# Redesigning a nanobody against a Barnesiella DUF1828 protein

The target is a DUF1828 domain-containing protein from Barnesiella: MRTLKQVIIESNDDIELWSSITVWEGPRHELAIQLEFIDHDDHTRDHKITATLDRGEATLLADRLGIAPEAIPQTLFDRYGDTSNTSVPSGVEALFEEILNFILDHGARYRLIRE

The starting nanobody, numbered sequentially along its chain: QVQLQESGGGLVAAGGSLRLSCAASGNTSSINRMGWYRQAPGKERELVASISSAGYTNYADSVKGRFTISRDNAKNTVYLAMASLKPEDTAVYYCAARLSIFSYGDYVFGPGYDYWGQGTQVTVSS

Folding the sequences together gives this model.
Amino acid sequence: MRTLKQVIIESNDDIELWSSITVWEGPRHELAIQLEFIDHDDHTRDHKITATLDRGEATLLADRLGIAPEAIPQTLFDRYGDTSNTSVPSGVEALFEEILNFILDHGARYRLIRE
Amino acid sequence: QVQLQESGGGLVAAGGSLRLSCAASGNTSSINRMGWYRQAPGKERELVASISSAGYTNYADSVKGRFTISRDNAKNTVYLAMASLKPEDTAVYYCAARLSIFSYGDYVFGPGYDYWGQGTQVTVSS
């Protein structure tokens, strides 16, 4: 098993505001995709949103993509990791929604948790 | 709240074309993705095509190359251009809309289109 936390993208065009998307496989073979936002001037604005696919849903997604489940993080990185609209946090948020749409359109389901 | 109104269904001969429309009204500024699902008698509802506000599209394999989804953001309307229609395309077609996760609270489980239209019948005769 590989517990690889893959950074898909992070903002780099603002010194006070930072956002990133990471993806990893958990110890029970769940797939997690997390958006993180940090405001270095006001940490009360920090938040995380995590979309989690359980093992069955991650397997379904992998089958629809024609890949092994453990290849999903790299596949998402290859597909979304180089976009011109991600230099600011709002572009990172838009990409997070597109990743979730991709998952839904392939018939898999996830659960969202906000922190 | 968001209301969805489908139009453009009907009876058409095999090989023919139809264009479905779905107009969204109400609090439409939070809509991130719209799409079309269809349900034939005795079958489960299936995705046909979807499009995000950023223009990303997805198509079911069975319609790829024959159907085109497009979006007019000024009118909050999504179109499904259907060409080379087959009897297998006969179904009730439902418009669906998904809100941006940044506009609303938590979703607990499962894929979510938050709003659905009433459906429009498409019948393709052989």

All structures and binding effects here are computed, and would need experiments to confirm them.

1. What do I101V and F109L do to the starting design, our first reference? The modelled interaction gets weaker. Binder Val101 still lies against target Phe96, Glu97 and Leu112 and adds Leu100, but loses a backbone hydrogen bond to target Arg114. That loss may matter, since binder position 109 only grazes the target before and after.

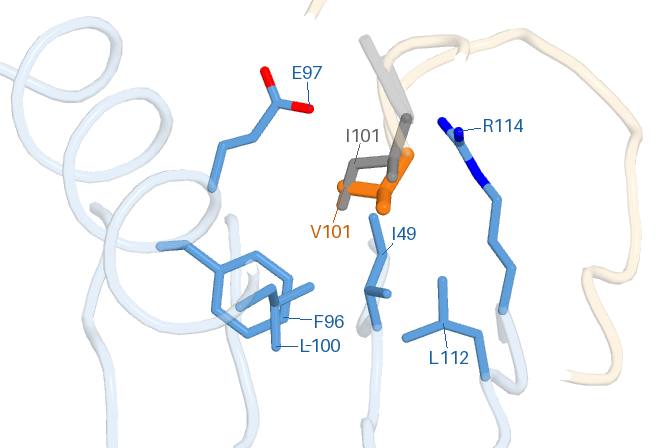
I101V near target Phe96, Leu112 and Arg114, with the old side chain gray, the new one orange and the target blue. These views use one predicted model apiece and draw its polar contacts as dashes; the description keeps to bonds found in a majority of the models.

2. How do Y104L and F109R fare? They are computed to be favorable, and this variant becomes the reference. Where Phe109 made little contact, binder Arg109 rests on target Leu104 and Tyr110 and pairs backbones with the latter. Binder Leu104 adds a backbone hydrogen bond to target Arg114. Together they plausibly fasten the CDR3 loop along the target.

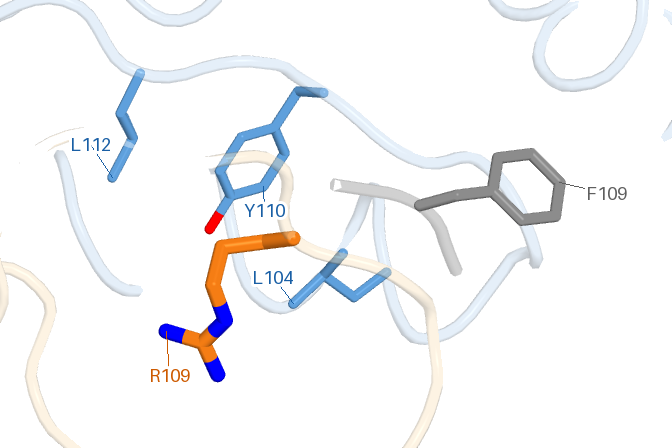
F109R beside target Leu104, Tyr110 and Leu112, with the old binder overlaid on the new pose.

3. What about R33G with P111H? The pair is expected to hurt. Glycine removes binder Arg33's salt bridge to target Glu98, and His111 gives up proline's contact with target Gly107. Binder Asn32 also loses its hydrogen bonds to target Glu97 and Asn101, perhaps because a neighboring glycine loosens the loop.

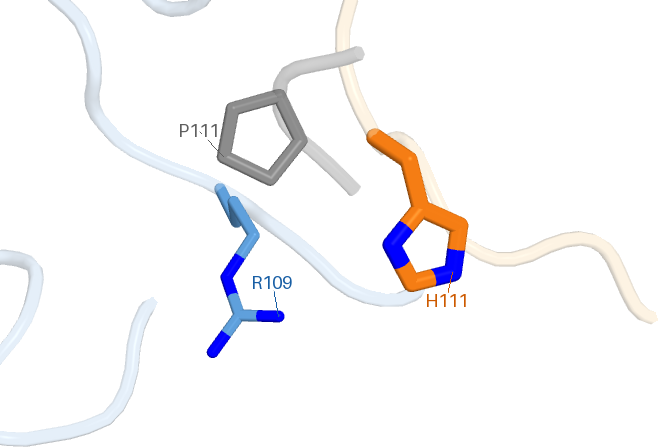
P111H beside target Arg109, with the binders overlaid.

4. Do R33T and R109L change the picture? They are predicted to be neutral, so the reference stays. Binder Thr33 still touches target Asn101 but cannot form the salt bridge, and Leu109 makes no lasting contact. New hydrogen bonds from binder Ser50 and Asn58, to target Asp105 and Glu98 respectively, may compensate.

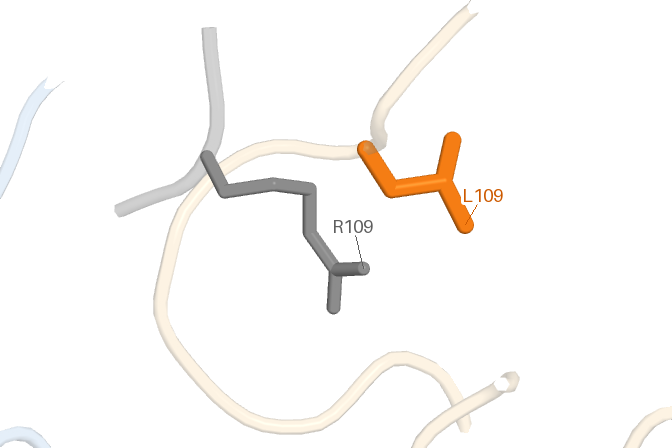
R109L in overlay, with no target residue close enough to draw.

5. What follows from S52A and P111G? The modelled interaction gets much weaker. Binder position 52 only brushes target Glu98 either way, but Gly111 loses proline's contact with target Gly107. Backbone pairing with target Tyr110 and Leu112 disappears, as does binder Arg98's salt bridge to target Asp105. Trading rigid proline for flexible glycine may unsettle CDR3.

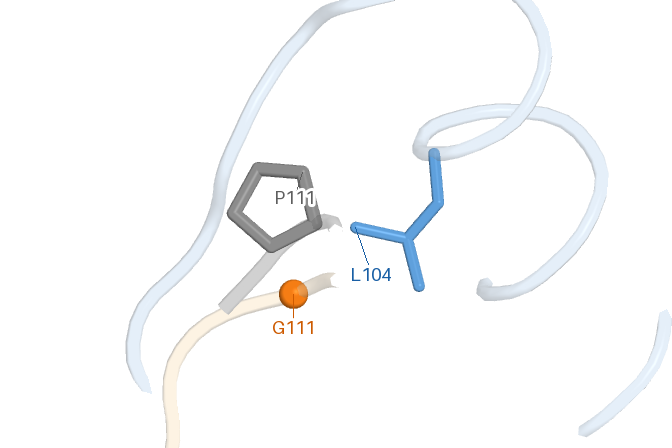
P111G beside target Leu104, with the binders overlaid.

6. How does the target receive S52D and R98F? They are predicted to be strongly deleterious. Binder Asp52 puts a negative charge beside target Glu98. Binder Phe98 keeps arginine's contact with target Leu104 but cannot bond to Asn101 or Asp105, and the pose shifts. Both repulsion and lost polar bonding could contribute.

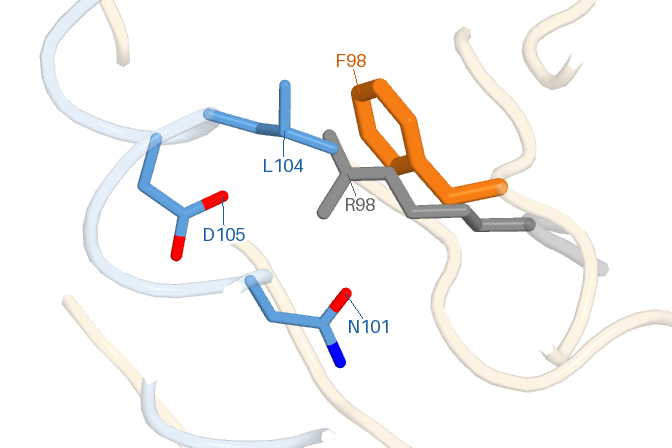
R98F among target Asn101, Leu104 and Asp105.

7. And R33S with D114Y? This variant is predicted to be advantageous and becomes the reference. Direct contacts hardly explain it: binder Ser33 gives up the salt bridge to target Glu98, and Tyr114 merely skims target Leu104. The gain may come from a shifted pose, in which binder Leu47 and Ser50 meet target Asp105 and binder Ser52 bonds to target Glu98, although some CDR3 contacts go.

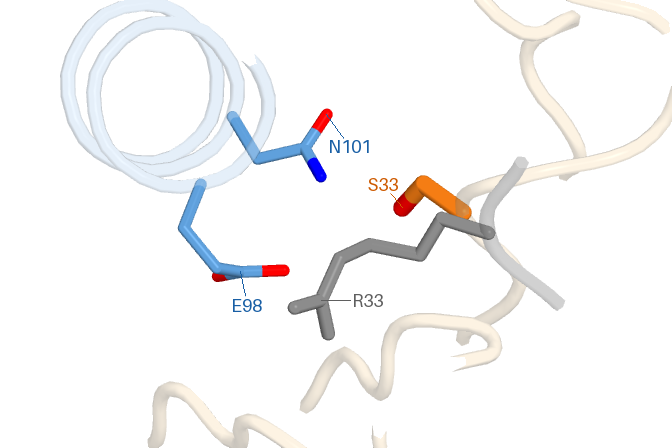
R33S beside target Glu98 and Asn101.

8. What is the effect of A54S and Y113D? It is computed to be unfavorable. Binder Ser54 comes just within reach of target Ala94, while position 113 still has no stable contact. Binder Asn58 takes over from Ser52 in bonding to target Glu98, but such exchanges give no clear explanation.

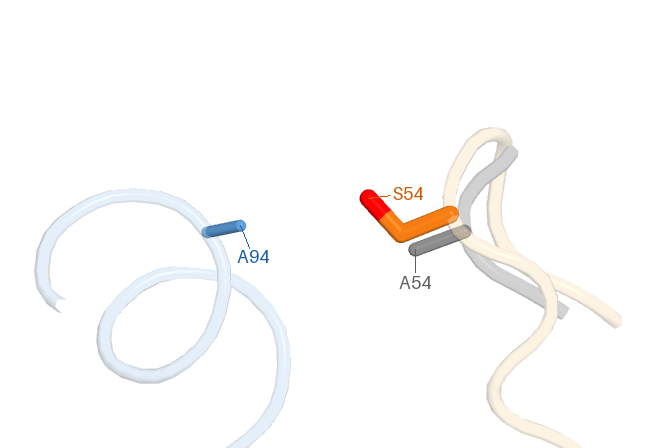
A54S beside target Ala94.

9. What happens when S33R accompanies I101V? The combination is predicted to be severely damaging. No reliable pose emerges, so the new contacts are unknown. Restoring a long arginine while trimming binder Ile101, which sat against target Phe96, Leu100 and Leu112, might disturb the fit, but neither replacement can be singled out.

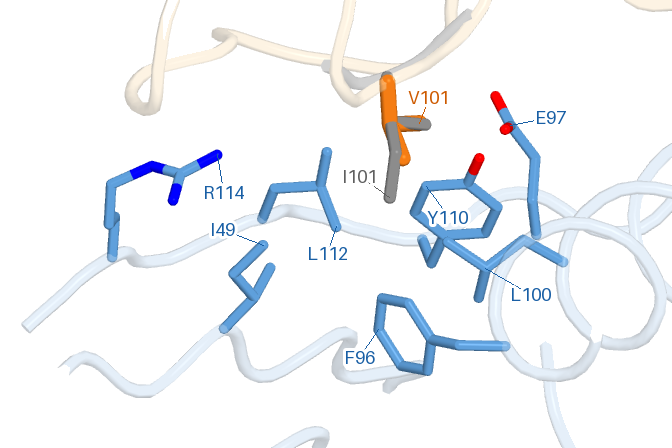
I101V near target Phe96, Leu100 and Leu112.

10. Where do R98W and I101E lead? They are expected to hurt badly. The binder cannot be placed with confidence, leaving only chemical inference. Tryptophan would disrupt binder Arg98's polar contacts, while Glu101 would bring a charge into a hydrophobic patch, next to the like-charged target Glu97.

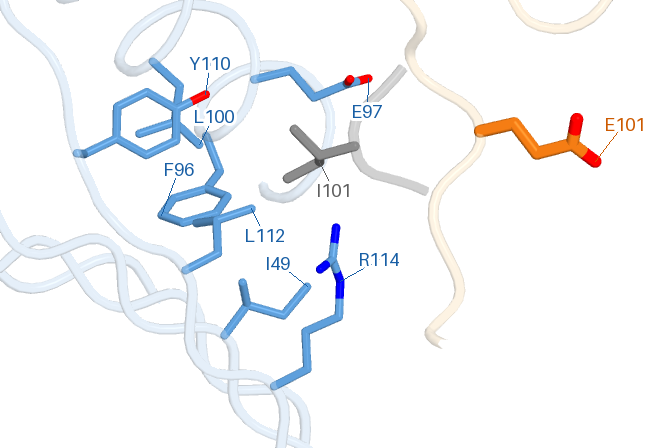
I101E laid onto the earlier pose, near target Phe96, Glu97, Leu100 and Leu112.

11. How about S100N with I101L? The modelled interaction gets far weaker. Binder Asn100 loses serine's hydrogen bond to target Glu97, and Leu101 loses both the contact with target Leu100 and the backbone bond to target Arg114. These replacements are chemically mild, which suggests that exact shape matters here.

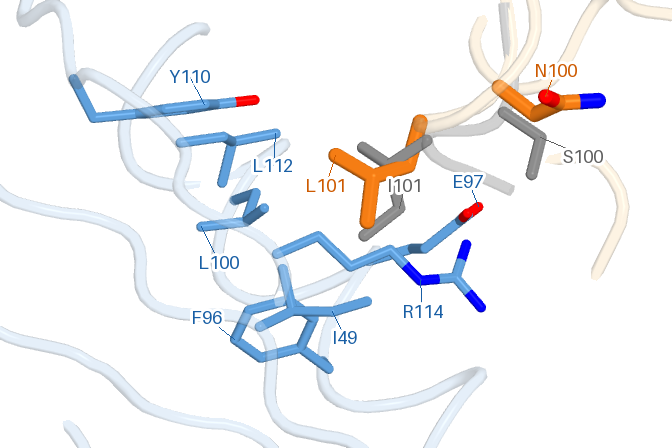
S100N and I101L near target Glu97, Leu100 and Arg114.

12. What does I101V do alongside Y107F? The pair is predicted to be tolerated, without displacing the reference. Binder Val101 no longer lies against target Phe96 or Leu112 but keeps its backbone bonds to Glu97 and Arg114. Binder Phe107 leans on target Arg114 as tyrosine did. Valine may suffice when those backbone bonds survive.

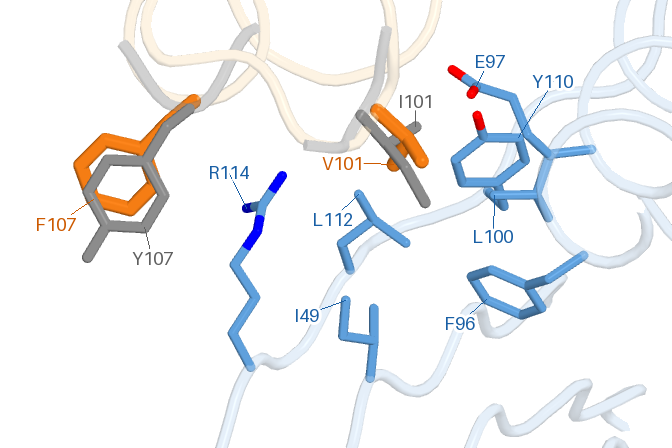
I101V and Y107F near target Glu97, Leu100, Leu112 and Arg114.

13. What comes of G105D and Y113D? They are predicted to be beneficial, giving a new reference. Binder Asp105 lightly touches target Arg114, which gains hydrogen bonds from the backbones of binder Leu104 and Asp106. Binder Asp113 has no lasting contact. Since Y113D also appears in the unfavorable variant 8, attraction between the new acid at 105 and the arginine is a plausible cause, though G105D is not tested alone.

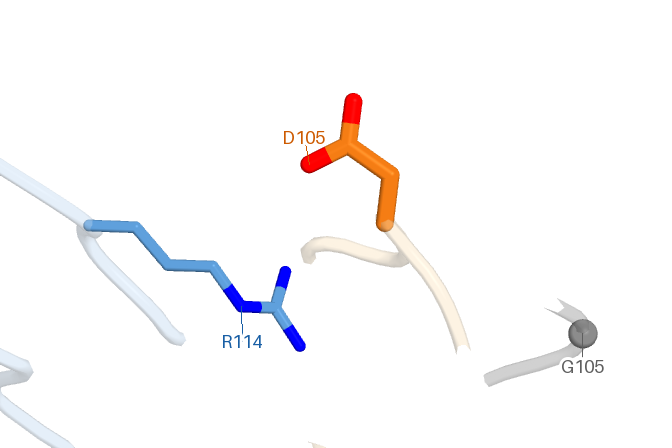
G105D beside target Arg114, with the binders overlaid.

14. How do I101W and Y107W perform? They are computed to be highly unfavorable. Binder Trp101 reaches target Ile49 but loses Leu100, Leu112 and Arg114. Binder Trp107 keeps its backbone pairing with target Leu112 and now rests against it, yet binder Asp106 lets go of target Arg114. The added bulk may push the loop out of place.

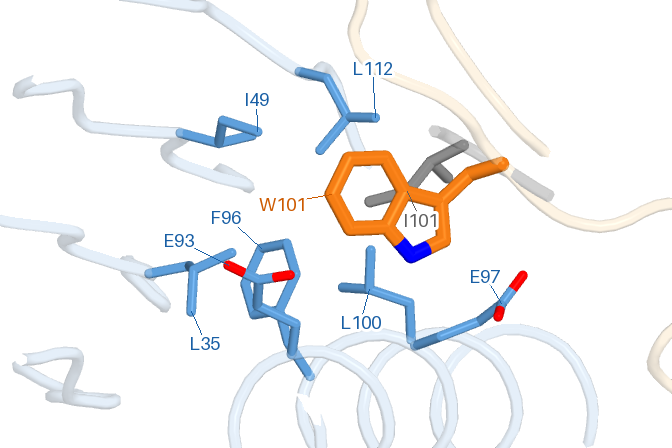
I101W among target Ile49, Phe96, Glu97, Leu100 and Leu112.

15. What do L99P and D113I bring? The modelled interaction gets weaker. Binder position 99 still just brushes target Glu97 and position 113 remains unengaged, but backbone bonds to target Leu112 and Arg114 vanish. An indirect effect is plausible, such as proline constraining the loop's shape.

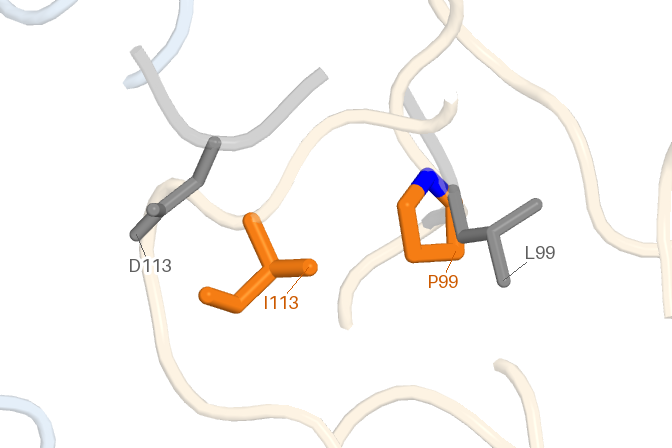
L99P and D113I, with no target residue close enough to draw.

16. What results from R98H and Y107K? They are predicted to be neutral, and the reference stands. Binder His98 loses the salt bridge to target Asp105 but still bonds to Asn101 and touches Leu104 on the target, suggesting that these contacts matter more than the charge. Binder Lys107 preserves the backbone pairing with target Leu112.

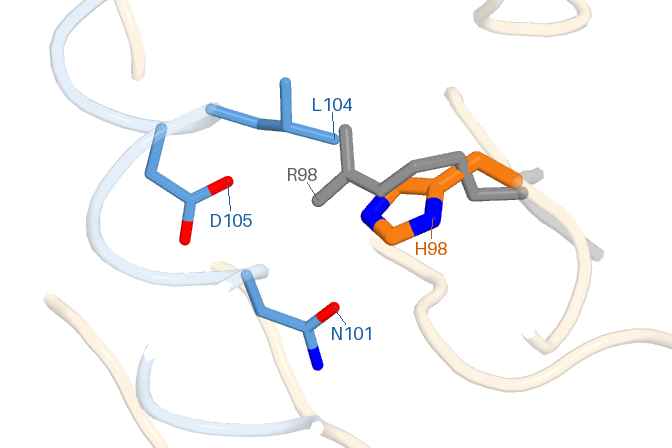
R98H among target Asn101, Leu104 and Asp105.

The best design is variant 13, which carries R33S, Y104L, G105D, F109R, Y113D and D114Y. Its interface is modelled with confidence, and its predicted interaction is far more favorable than the starting design's.

Its sequence: QVQLQESGGGLVAAGGSLRLSCAASGNTSSINSMGWYRQAPGKERELVASISSAGYTNYADSVKGRFTISRDNAKNTVYLAMASLKPEDTAVYYCAARLSIFSLDDYVRGPGDYYWGQGTQVTVSS

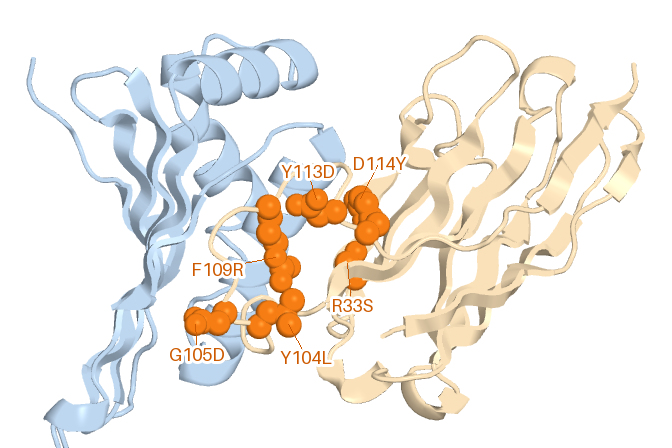
The final complex, with the target pale blue, the binder pale orange and side chains that differ from the start as orange spheres.

What does this target want from a binder? The predictions favor isoleucine at binder position 101, against target Phe96, Leu100 and Leu112, with the unvaried Phe102 covering target Leu35 and Ile49. Polar partners line the target's helix: binder Asn32 and Ser100 for target Glu97, binder Ser50 and Asn58 for target Asp105, and arginine or histidine at binder position 98 for target Asn101. A small serine serves at binder position 33.

They also favor a CDR3 whose backbone bonds to target Tyr110, Leu112 and Arg114, with acidic residues near that arginine and with binder Arg109 and Pro111 in place. Replacements come in pairs, so individual blame is uncertain. Still, the predictions argue against bulk, charge or even leucine at binder position 101, asparagine at 100, large hydrophobic rings at 98, an acid at 52, and loop changes such as Pro99 or Gly111.